A minibinder against a KaiC-like domain-containing protein

We start with a minibinder of 64 residues that lays two helices against a largely helical face of its target, a KaiC-like domain-containing protein from Halobacteriales.

The target: MQSVIDRLDGVTTLLLCGSCARTDELCGRLLAEGGAAGRTVLWVSFGQSPSECLDDTVAADADRAVLAVGTTPAGERDDDVTVEVISTPSDLAALGIKLSQFIAETDGELTVCFDSLTELLGHVAVETAYEFLHTVTRQCYLADARAHFHLDPAAHDVQTVASITSLCDARVDLDSTPPVRVRNDR

The starting design: RFRLTDKSLKKLFRFILERGDTEALFDLMAFAATKKDEEADEKFLEYLSKKLGVSTEKLKAIIA

The two are predicted to dock like this:
């Protein structure tokens, strides 16, 4: 695990493939990474309870926010967590504008967990998702906002996975060889 | 006088996304994040008009 983390030094946008326990551990470590003060964690969640994802952050001294996509808020709401709801999963305009506002309004370090691109691709065409992600990854890069995007590569054809991979600075698939690929054309 | 409301920005987003113009889409998302005044809104619409090759009158109709 630490050798994977070391390979991701300087990576802004990461495609995080698979759903095994080691992938979940890596996600948690990425959300815990960063400075002690003035950092924010933003979770973009399709179809999950907002509180479940943020329970995995080991350095829970960050400001925490959730964009809940296609979910009805349920269960307990923590006053310390900002929650916004986008009721229509295919409404990329609402998602894109809200995400851009979050990136611009965060004064410190920002880490984004996008969970998941597989869910997004269930609601929009691949070409549409590609263009949207192209824009989002560029915004993250220019703002130095670290972001990882979850994808189940087994749920999509090889061309779809390759196209999305090309938008990120790196890809991790802990079940592949090599498990880490860092793009060299930044 | 002219203003780009949140509703207007969403209509522009959909229009630009359907055209597949990722550069213009990036510029719109960055603009939406900064919440500008009337002058900034008009300047941005003129900028989009030039970038997309679409008249400001047509863009105003799209967001009406």
């Amino acid at each position: 695990m630490q050798s994977v983390i070391d390979r991701l030094d300087g990576v802004t946008t990461l495609l995080l493939c698979g759903s095994c326990a080691r992938t979940d551990e890596l996600c948690g470590r990425l959300l815990a990474e960063g400075g002690a003060a003035g950092r924010t964690v933003l979770w973009v969640s399709f179809g999950q309870s907002p509180s479940e994802c943020l329970d995995d952050t080991v350095a829970a001294d960050a400001d925490r926010a959730v964009l809940a996509v296609g979910t009805t808020p349920a269960g307990e709401r923590d006053d310390d967590v900002t929650v916004e709801v986008i009721s229509t999963p295919s409404d990329l305009a609402a998602l894109g504008i809200k995400l851009s506002q979050f990136i611009a309004e965060t004064d410190g370090e920002l880490t984004v967990c996008f969970d998941s691109l597989t869910e997004l691709l269930g609601h929009v065409a691949v070409e549409t998702a590609y263009e949207f992600l192209h824009t989002v990854t560029r915004q993250c890069y220019l703002a130095d906002a670290r972001a990882h995007f979850h994808l189940d590569p087994a749920a999509h054809d090889v061309q779809t996975v390759a196209s999305i991979t090309s938008l990120c600075d790196a890809r991790v698939d802990l079940d592949s060889t090599p498990p880490v690929r860092v793009r060299n054309d930044r | 006088r002219f203003r780009l409301t949140d509703k207007s920005l969403k209509k522009l987003f959909r229009f630009i996304l359907e055209r597949g113009d990722t550069e213009a889409l990036f510029d719109l998302m960055a603009f939406a994040a900064t919440k500008k005044d009337e002058e900034a809104d008009e300047k941005f619409l003129e900028y989009l008009s030039k970038k997309l090759g679409v008249s400001t009158e047509k863009l105003k109709a799209i967001i009406a």

Every structure and change in binding described here is computed, not measured.

On the binder's first helix, Lys10 rests on target Ala93 and Ala94, Phe13 on Leu92, Ala93 and Phe132, and Leu17 on Thr128. On its second, Thr22 meets target His134, Glu23 forms a salt bridge with Arg138, and Phe26 lies across Thr135, Arg138, Gln139 and Leu142. Further along, binder Met29 covers target Gly96, Thr135 and Gln139, Ala32 touches Ile97, and Ala33 touches Ser100. Each mutant alters the working design, meaning the best binder so far, and is judged against it.

How does Ala32→Pro with Lys35→Asn change affinity for the target? The prediction is that it falls. Ala32 sits against target Ile97, while Lys35, in a loop, has no lasting partner. The mutant cannot be placed reliably on the target. Proline lacks a backbone amide hydrogen and may disrupt the helix, though its effect is not isolated here.

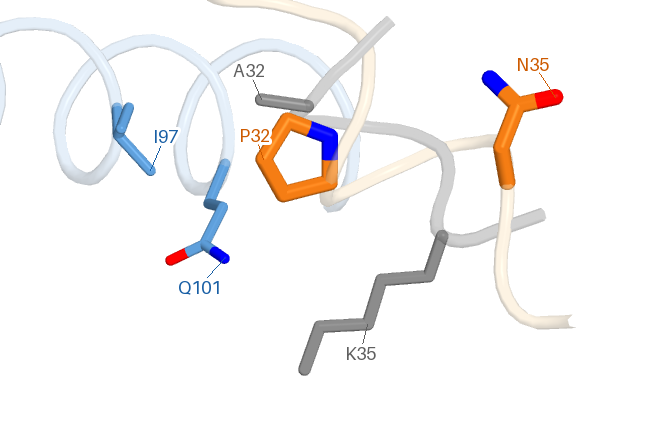
Ala32→Pro and Lys35→Asn, with old side chains in gray, new ones in orange, and target Ile97 and Gln101 in blue. Here and below, any dashes link polar atoms that lie close in one sampled model; a bond that most other predictions lack is treated as absent in the text.

Is the mutant carrying Met29→Ser and Ala33→Met worth pursuing? No, it is predicted to bind worse, and its position on the target is uncertain. Serine is probably too short to cover target Gly96, Thr135 and Gln139 as Met29 does, and a methionine at 33 may crowd target Ser100.

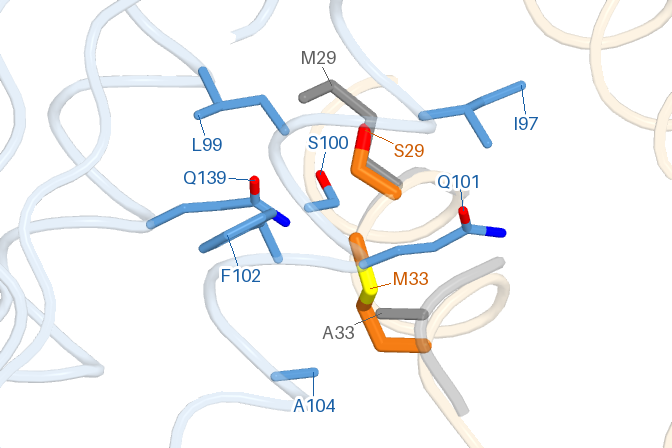
Met29→Ser and Ala33→Met, overlaid on the earlier design's pose, near target Ile97, Ser100, Gln101 and Gln139.

What is the net effect of Lys10→Glu with Leu17→Met? A large gain in predicted binding. Glu10 lies on target Ala93 and Ala94, as the lysine did, while position 17 shifts from target Thr128 to Glu131 and Phe132, where flexible methionine may fit well against the aromatic ring. Elsewhere on the helix, Asp6 gains a hydrogen bond to target Gln101, Leu9 reaches Ile97, and Arg14 reaches Ala93. The whole helix seems better seated, though neither substitution can claim that alone. Both enter the working design.

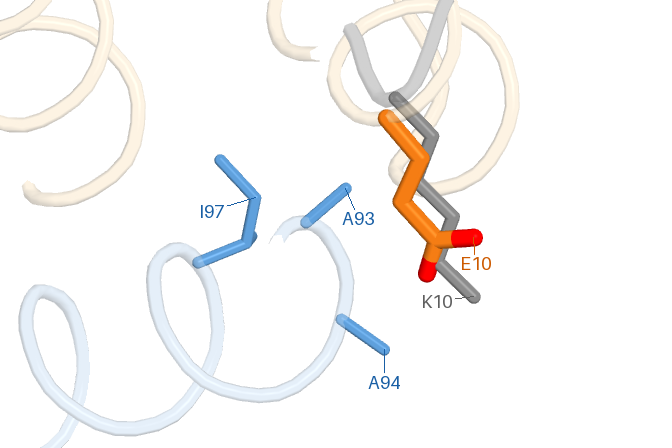
Lys10→Glu beside target Ala93, Ala94 and Ile97.

Can you tell me whether Asp6→Asn with Glu10→Ile makes binding tighter or looser? Looser, by prediction. Asn6 keeps the hydrogen bond to target Gln101 but, being neutral, gives up the salt bridge to Lys98. Ile10 still touches target Ala93 and Ala94. Binder Met29 picks up target Ser100, but Arg14 loses Ala93 and Leu25 loses Thr135. The missing charge pair is thus only one possible cause.

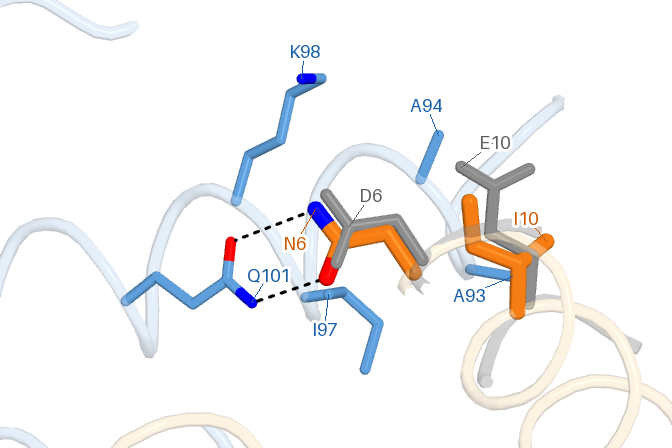
Glu10→Ile and Asp6→Asn with target Ala93, Ala94, Lys98 and Gln101.

Do Glu10→Leu, Phe13→Arg and Gly20→Lys give better affinity than the working design has? No, much poorer predicted affinity, with no dependable bound arrangement. Arginine brings a charge to the nonpolar patch of target Leu92, Ala93 and Phe132, which is probably costly. Yet Glu10 is gone too, and lysine replaces a flexible loop glycine that grazes target Glu131, so the blame may be shared.

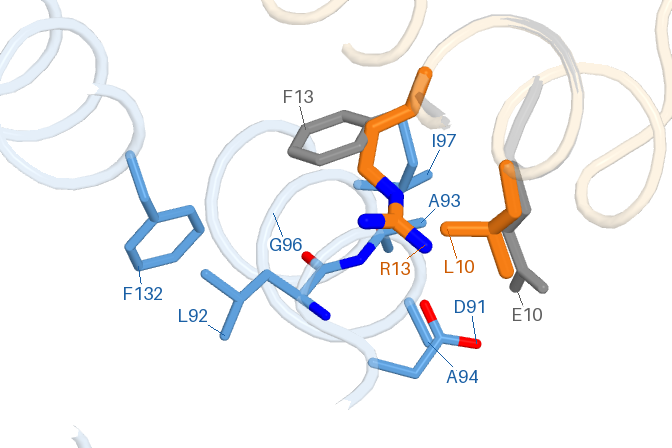
Phe13→Arg and Glu10→Leu, overlaid on the earlier design's pose, near target Leu92, Ala93, Ala94 and Phe132.

How does Ala30→Glu change affinity? It is expected to lower it. Alanine only brushes target Gln139, and glutamate does no more than brush Gln139 and Leu142. These contacts explain little, though a charge near leucine with no bonding partner may be unfavorable.

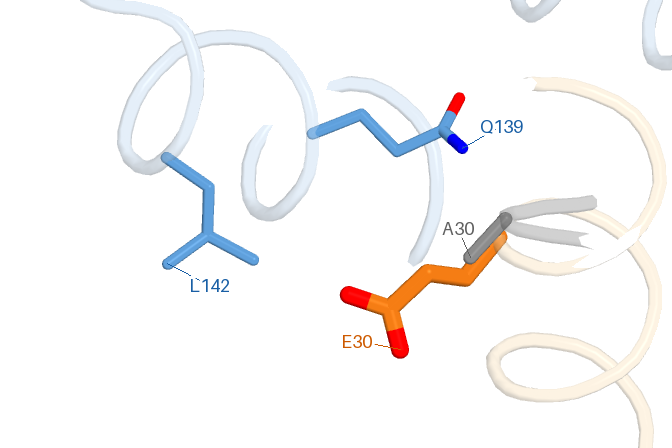
Ala30→Glu beside target Gln139 and Leu142.

Is a mutant with Arg14→Asn, Met17→His and Met29→Thr worth pursuing? No, its computed binding is far worse, and it finds no clear seat. It gives up the arginine that pairs with target Asp91 and leans on Ala93, along with the methionines that cover target Glu131 and Phe132 at one end, Gly96 and Gln139 at the other. The compact polar replacements may lack the reach or character for those jobs.

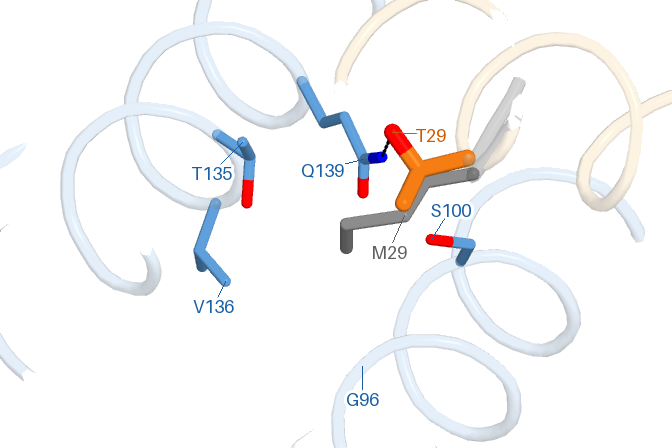
Met29→Thr with target Gly96, Ser100, Thr135 and Gln139.

What is the net effect of Phe13→Ile, Arg14→Trp and Phe26→Arg? A large predicted loss. No trustworthy placement emerges, so we reason from the old contacts. Both phenylalanine rings leave their patches, tryptophan cannot form a salt bridge with target Asp91, and the new arginine would sit beside the like charge of target Arg138. Any of these could hurt.

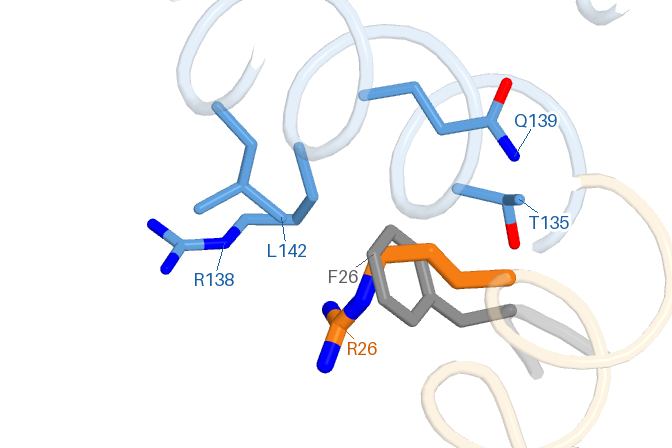
Phe26→Arg with target Thr135, Arg138, Gln139 and Leu142.

Would you expect Leu25→Tyr, Phe26→Glu and Ala32→Val to tighten or loosen binding? They loosen it greatly in the prediction, leaving the complex ill defined. Glutamate might in principle pair with target Arg138, but it cannot supply the broad nonpolar face that Phe26 lays on Arg138, Gln139 and Leu142. The other substitutions add bulk against target Thr135 and Ile97, where room may be limited.

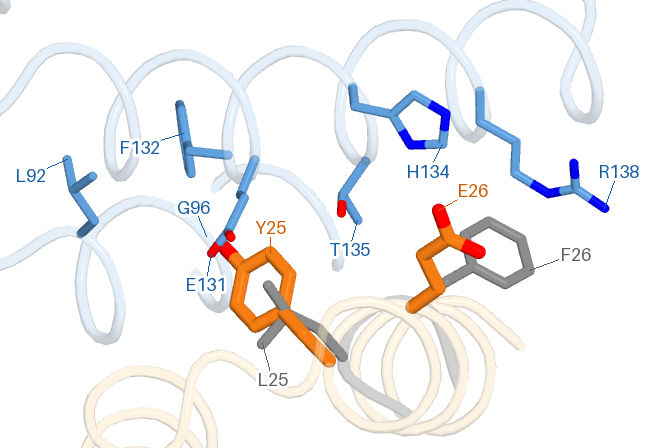
Phe26→Glu and Leu25→Tyr near target Phe132, His134, Thr135 and Arg138.

Does Phe13→Thr with Glu23→Asp improve on the working design? No, the modelled affinity is poorer. Asp23 preserves the salt bridge to target Arg138, whereas Thr13 keeps Ala93 but falls short of Leu92 and Phe132. Binder Met17 now reaches target Leu92, and Leu9 slips off Ile97. Losing the ring looks the likelier cause.

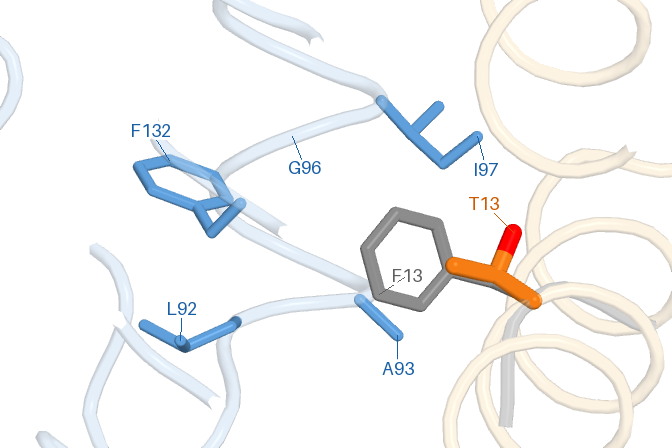
Phe13→Thr with target Leu92, Ala93 and Phe132.

How do Glu10→Arg, Phe13→Leu and Phe26→Tyr change affinity? They are predicted to lower it sharply, and the new contacts cannot be read with confidence. The charge over target Ala93 and Ala94 is reversed, leucine offers less surface to Leu92 and Phe132, and tyrosine adds a hydroxyl to the ring beside Leu142. We cannot say which matters most.

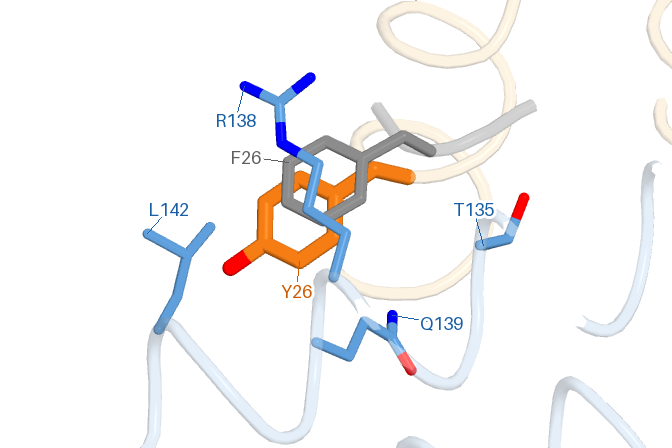
Phe26→Tyr with target Thr135, Arg138, Gln139 and Leu142.

Is the Lys36→His mutant worth pursuing? Yes, it is predicted to bind better, and it becomes the working design. The loop lysine only skims target Gln101, and histidine makes no lasting contact at all. Meanwhile, target Ile97 exchanges binder Leu9 for Glu10. The contacts do not explain this gain.

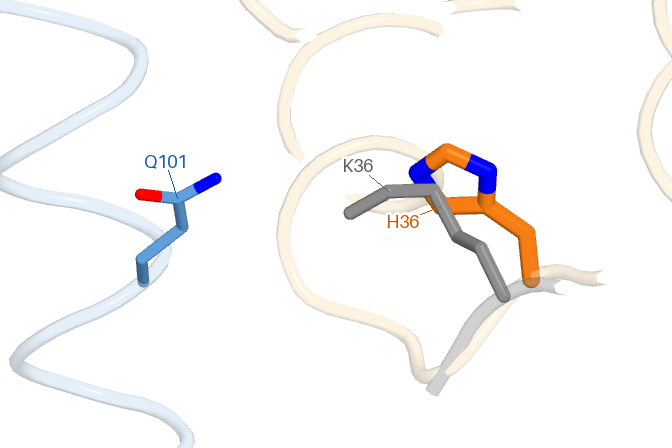
Lys36→His near target Gln101.

What is the net effect of Met17→Lys? A large loss in computed binding, with no settled placement. Met17 nestles among target Thr128, Glu131 and Phe132. Lysine is also long and flexible, and you might expect it to pair with Glu131. The result suggests instead that this site needs nonpolar packing and tolerates a charged tip poorly.

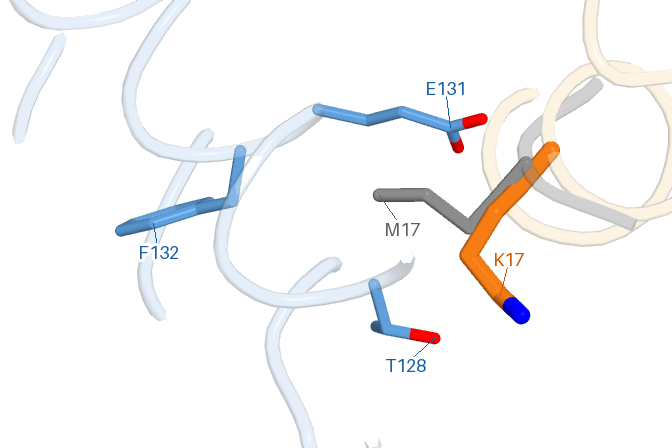
Met17→Lys among target Thr128, Glu131 and Phe132.

Can you say whether the Ala32→Ile mutant holds the target more tightly or more loosely? More loosely, as modelled. Ala32 touches target Ile97 and makes a backbone hydrogen bond to Gln101; isoleucine touches Ile97 and Ser100 but loses that bond. Binder Leu9 gains target Ile97 and Phe13 gains Gly96 and Ile97, while Glu10 leaves Ile97 and Phe26 leaves Gln139. The branched side chain seems to shift how both helices sit.

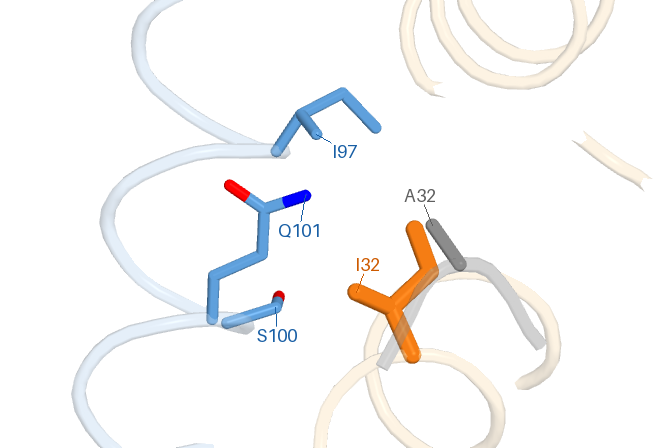
Ala32→Ile beside target Ile97, Ser100 and Gln101.

Do Glu10→Ile, Phe13→Tyr and Thr22→Val give better affinity? No, predicted affinity is far poorer. Ile10 keeps target Ala93 and Ala94 but not Ile97, Tyr13 retains Leu92 and Ala93, and Val22 touches Glu131 as well as His134. Binder Arg14 again comes off target Ala93. Such modest changes hardly account for so large a drop.

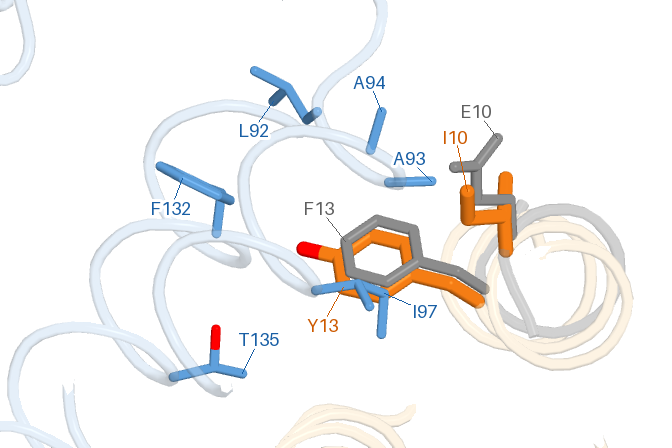
Glu10→Ile and Phe13→Tyr with target Leu92, Ala93, Ala94 and Ile97.

How does Glu10→Ile alone change affinity? It lowers the predicted affinity greatly. That may surprise you, because isoleucine removes a negative charge near target Asp91 and still covers Ala93, Ala94 and Ile97. Binder Asp6 even gains a salt bridge to target Lys98. However, Ala32 loses its backbone bond to target Gln101, and Arg14 leaves Ala93, as in every Ile10 mutant. Perhaps Glu10 helps position Arg14, one helical turn away.

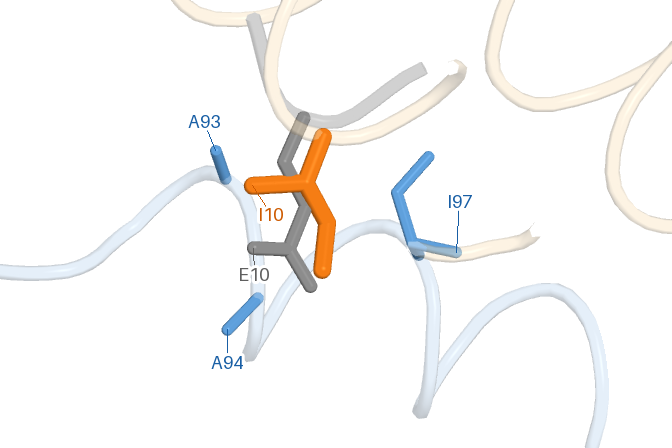
Glu10→Ile beside target Ala93, Ala94 and Ile97.

Is the mutant combining Asp27→Ile, Ala30→Glu and Ala33→Gly worth pursuing? Yes, it is predicted to bind better, and all three substitutions are kept. Position 27 has no steady partner before or after. Glu30 now hydrogen bonds to target Gln139, and Gly33 only grazes Ser100, Gln101 and Ala104, where alanine pressed on Ser100. Binder Met29 gains a backbone hydrogen bond to target Ser100 as Ala32 loses its own to Gln101, and Leu9 replaces Glu10 against Ile97. Ala30→Glu alone hurt an earlier working design, so context may matter: glycine could let the helix settle where glutamate can bond, but no mutant isolates that effect.

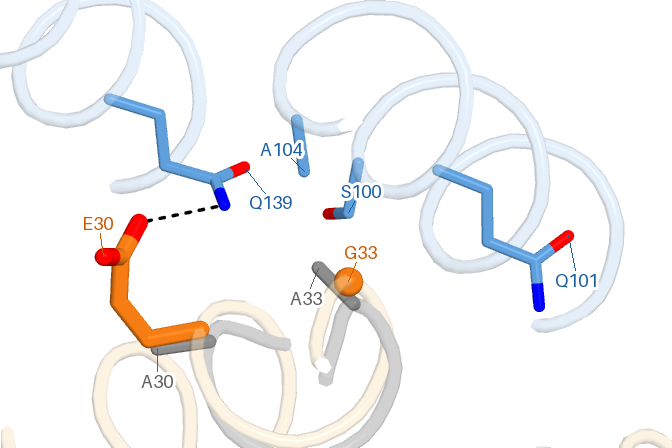
Ala33→Gly and Ala30→Glu with target Ser100, Gln101, Ala104 and Gln139.

This last mutant is the best design overall, with a confidently modelled interface and far better predicted binding than the start. It carries Lys10→Glu, Leu17→Met, Asp27→Ile, Ala30→Glu, Ala33→Gly and Lys36→His.

The final design: RFRLTDKSLEKLFRFIMERGDTEALFILMEFAGTKHDEEADEKFLEYLSKKLGVSTEKLKAIIA

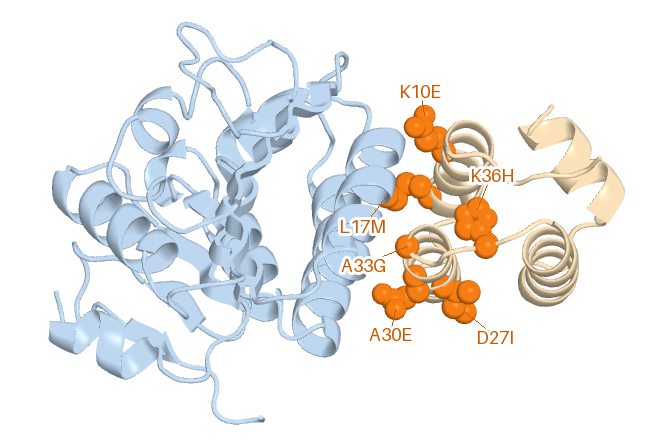
The final complex, with the target in pale blue, the binder in pale orange, and side chains that differ from the start as orange spheres.

So what does this target want from a binder? The predictions favor a nonpolar center of rings and flexible chains: binder Phe13 on target Leu92, Ala93 and Phe132; Met17 on Thr128, Glu131 and Phe132; Phe26 on Thr135, Arg138, Gln139 and Leu142; and Met29 on Gly96, Thr135 and Gln139. Of these, only Met17 is tested alone, but every mutant replacing any of them fares worse.

Around that center they favor polar partners, with binder Arg14 facing target Asp91, an acid at 23 facing Arg138, and Asp6, Thr22 and Glu30 hydrogen bonding to Gln101, Glu131 and Gln139 respectively. Glu30 is supported only alongside Ile27 and Gly33. They also favor glutamate at 10 despite the nearby like charge, small residues at 32 and 33, and, for unclear reasons, histidine at 36. What they warn against is charge in the nonpolar center, smaller residues in place of its rings, bulk or proline at 32, and isoleucine at 10, however inviting the neighboring alanines look.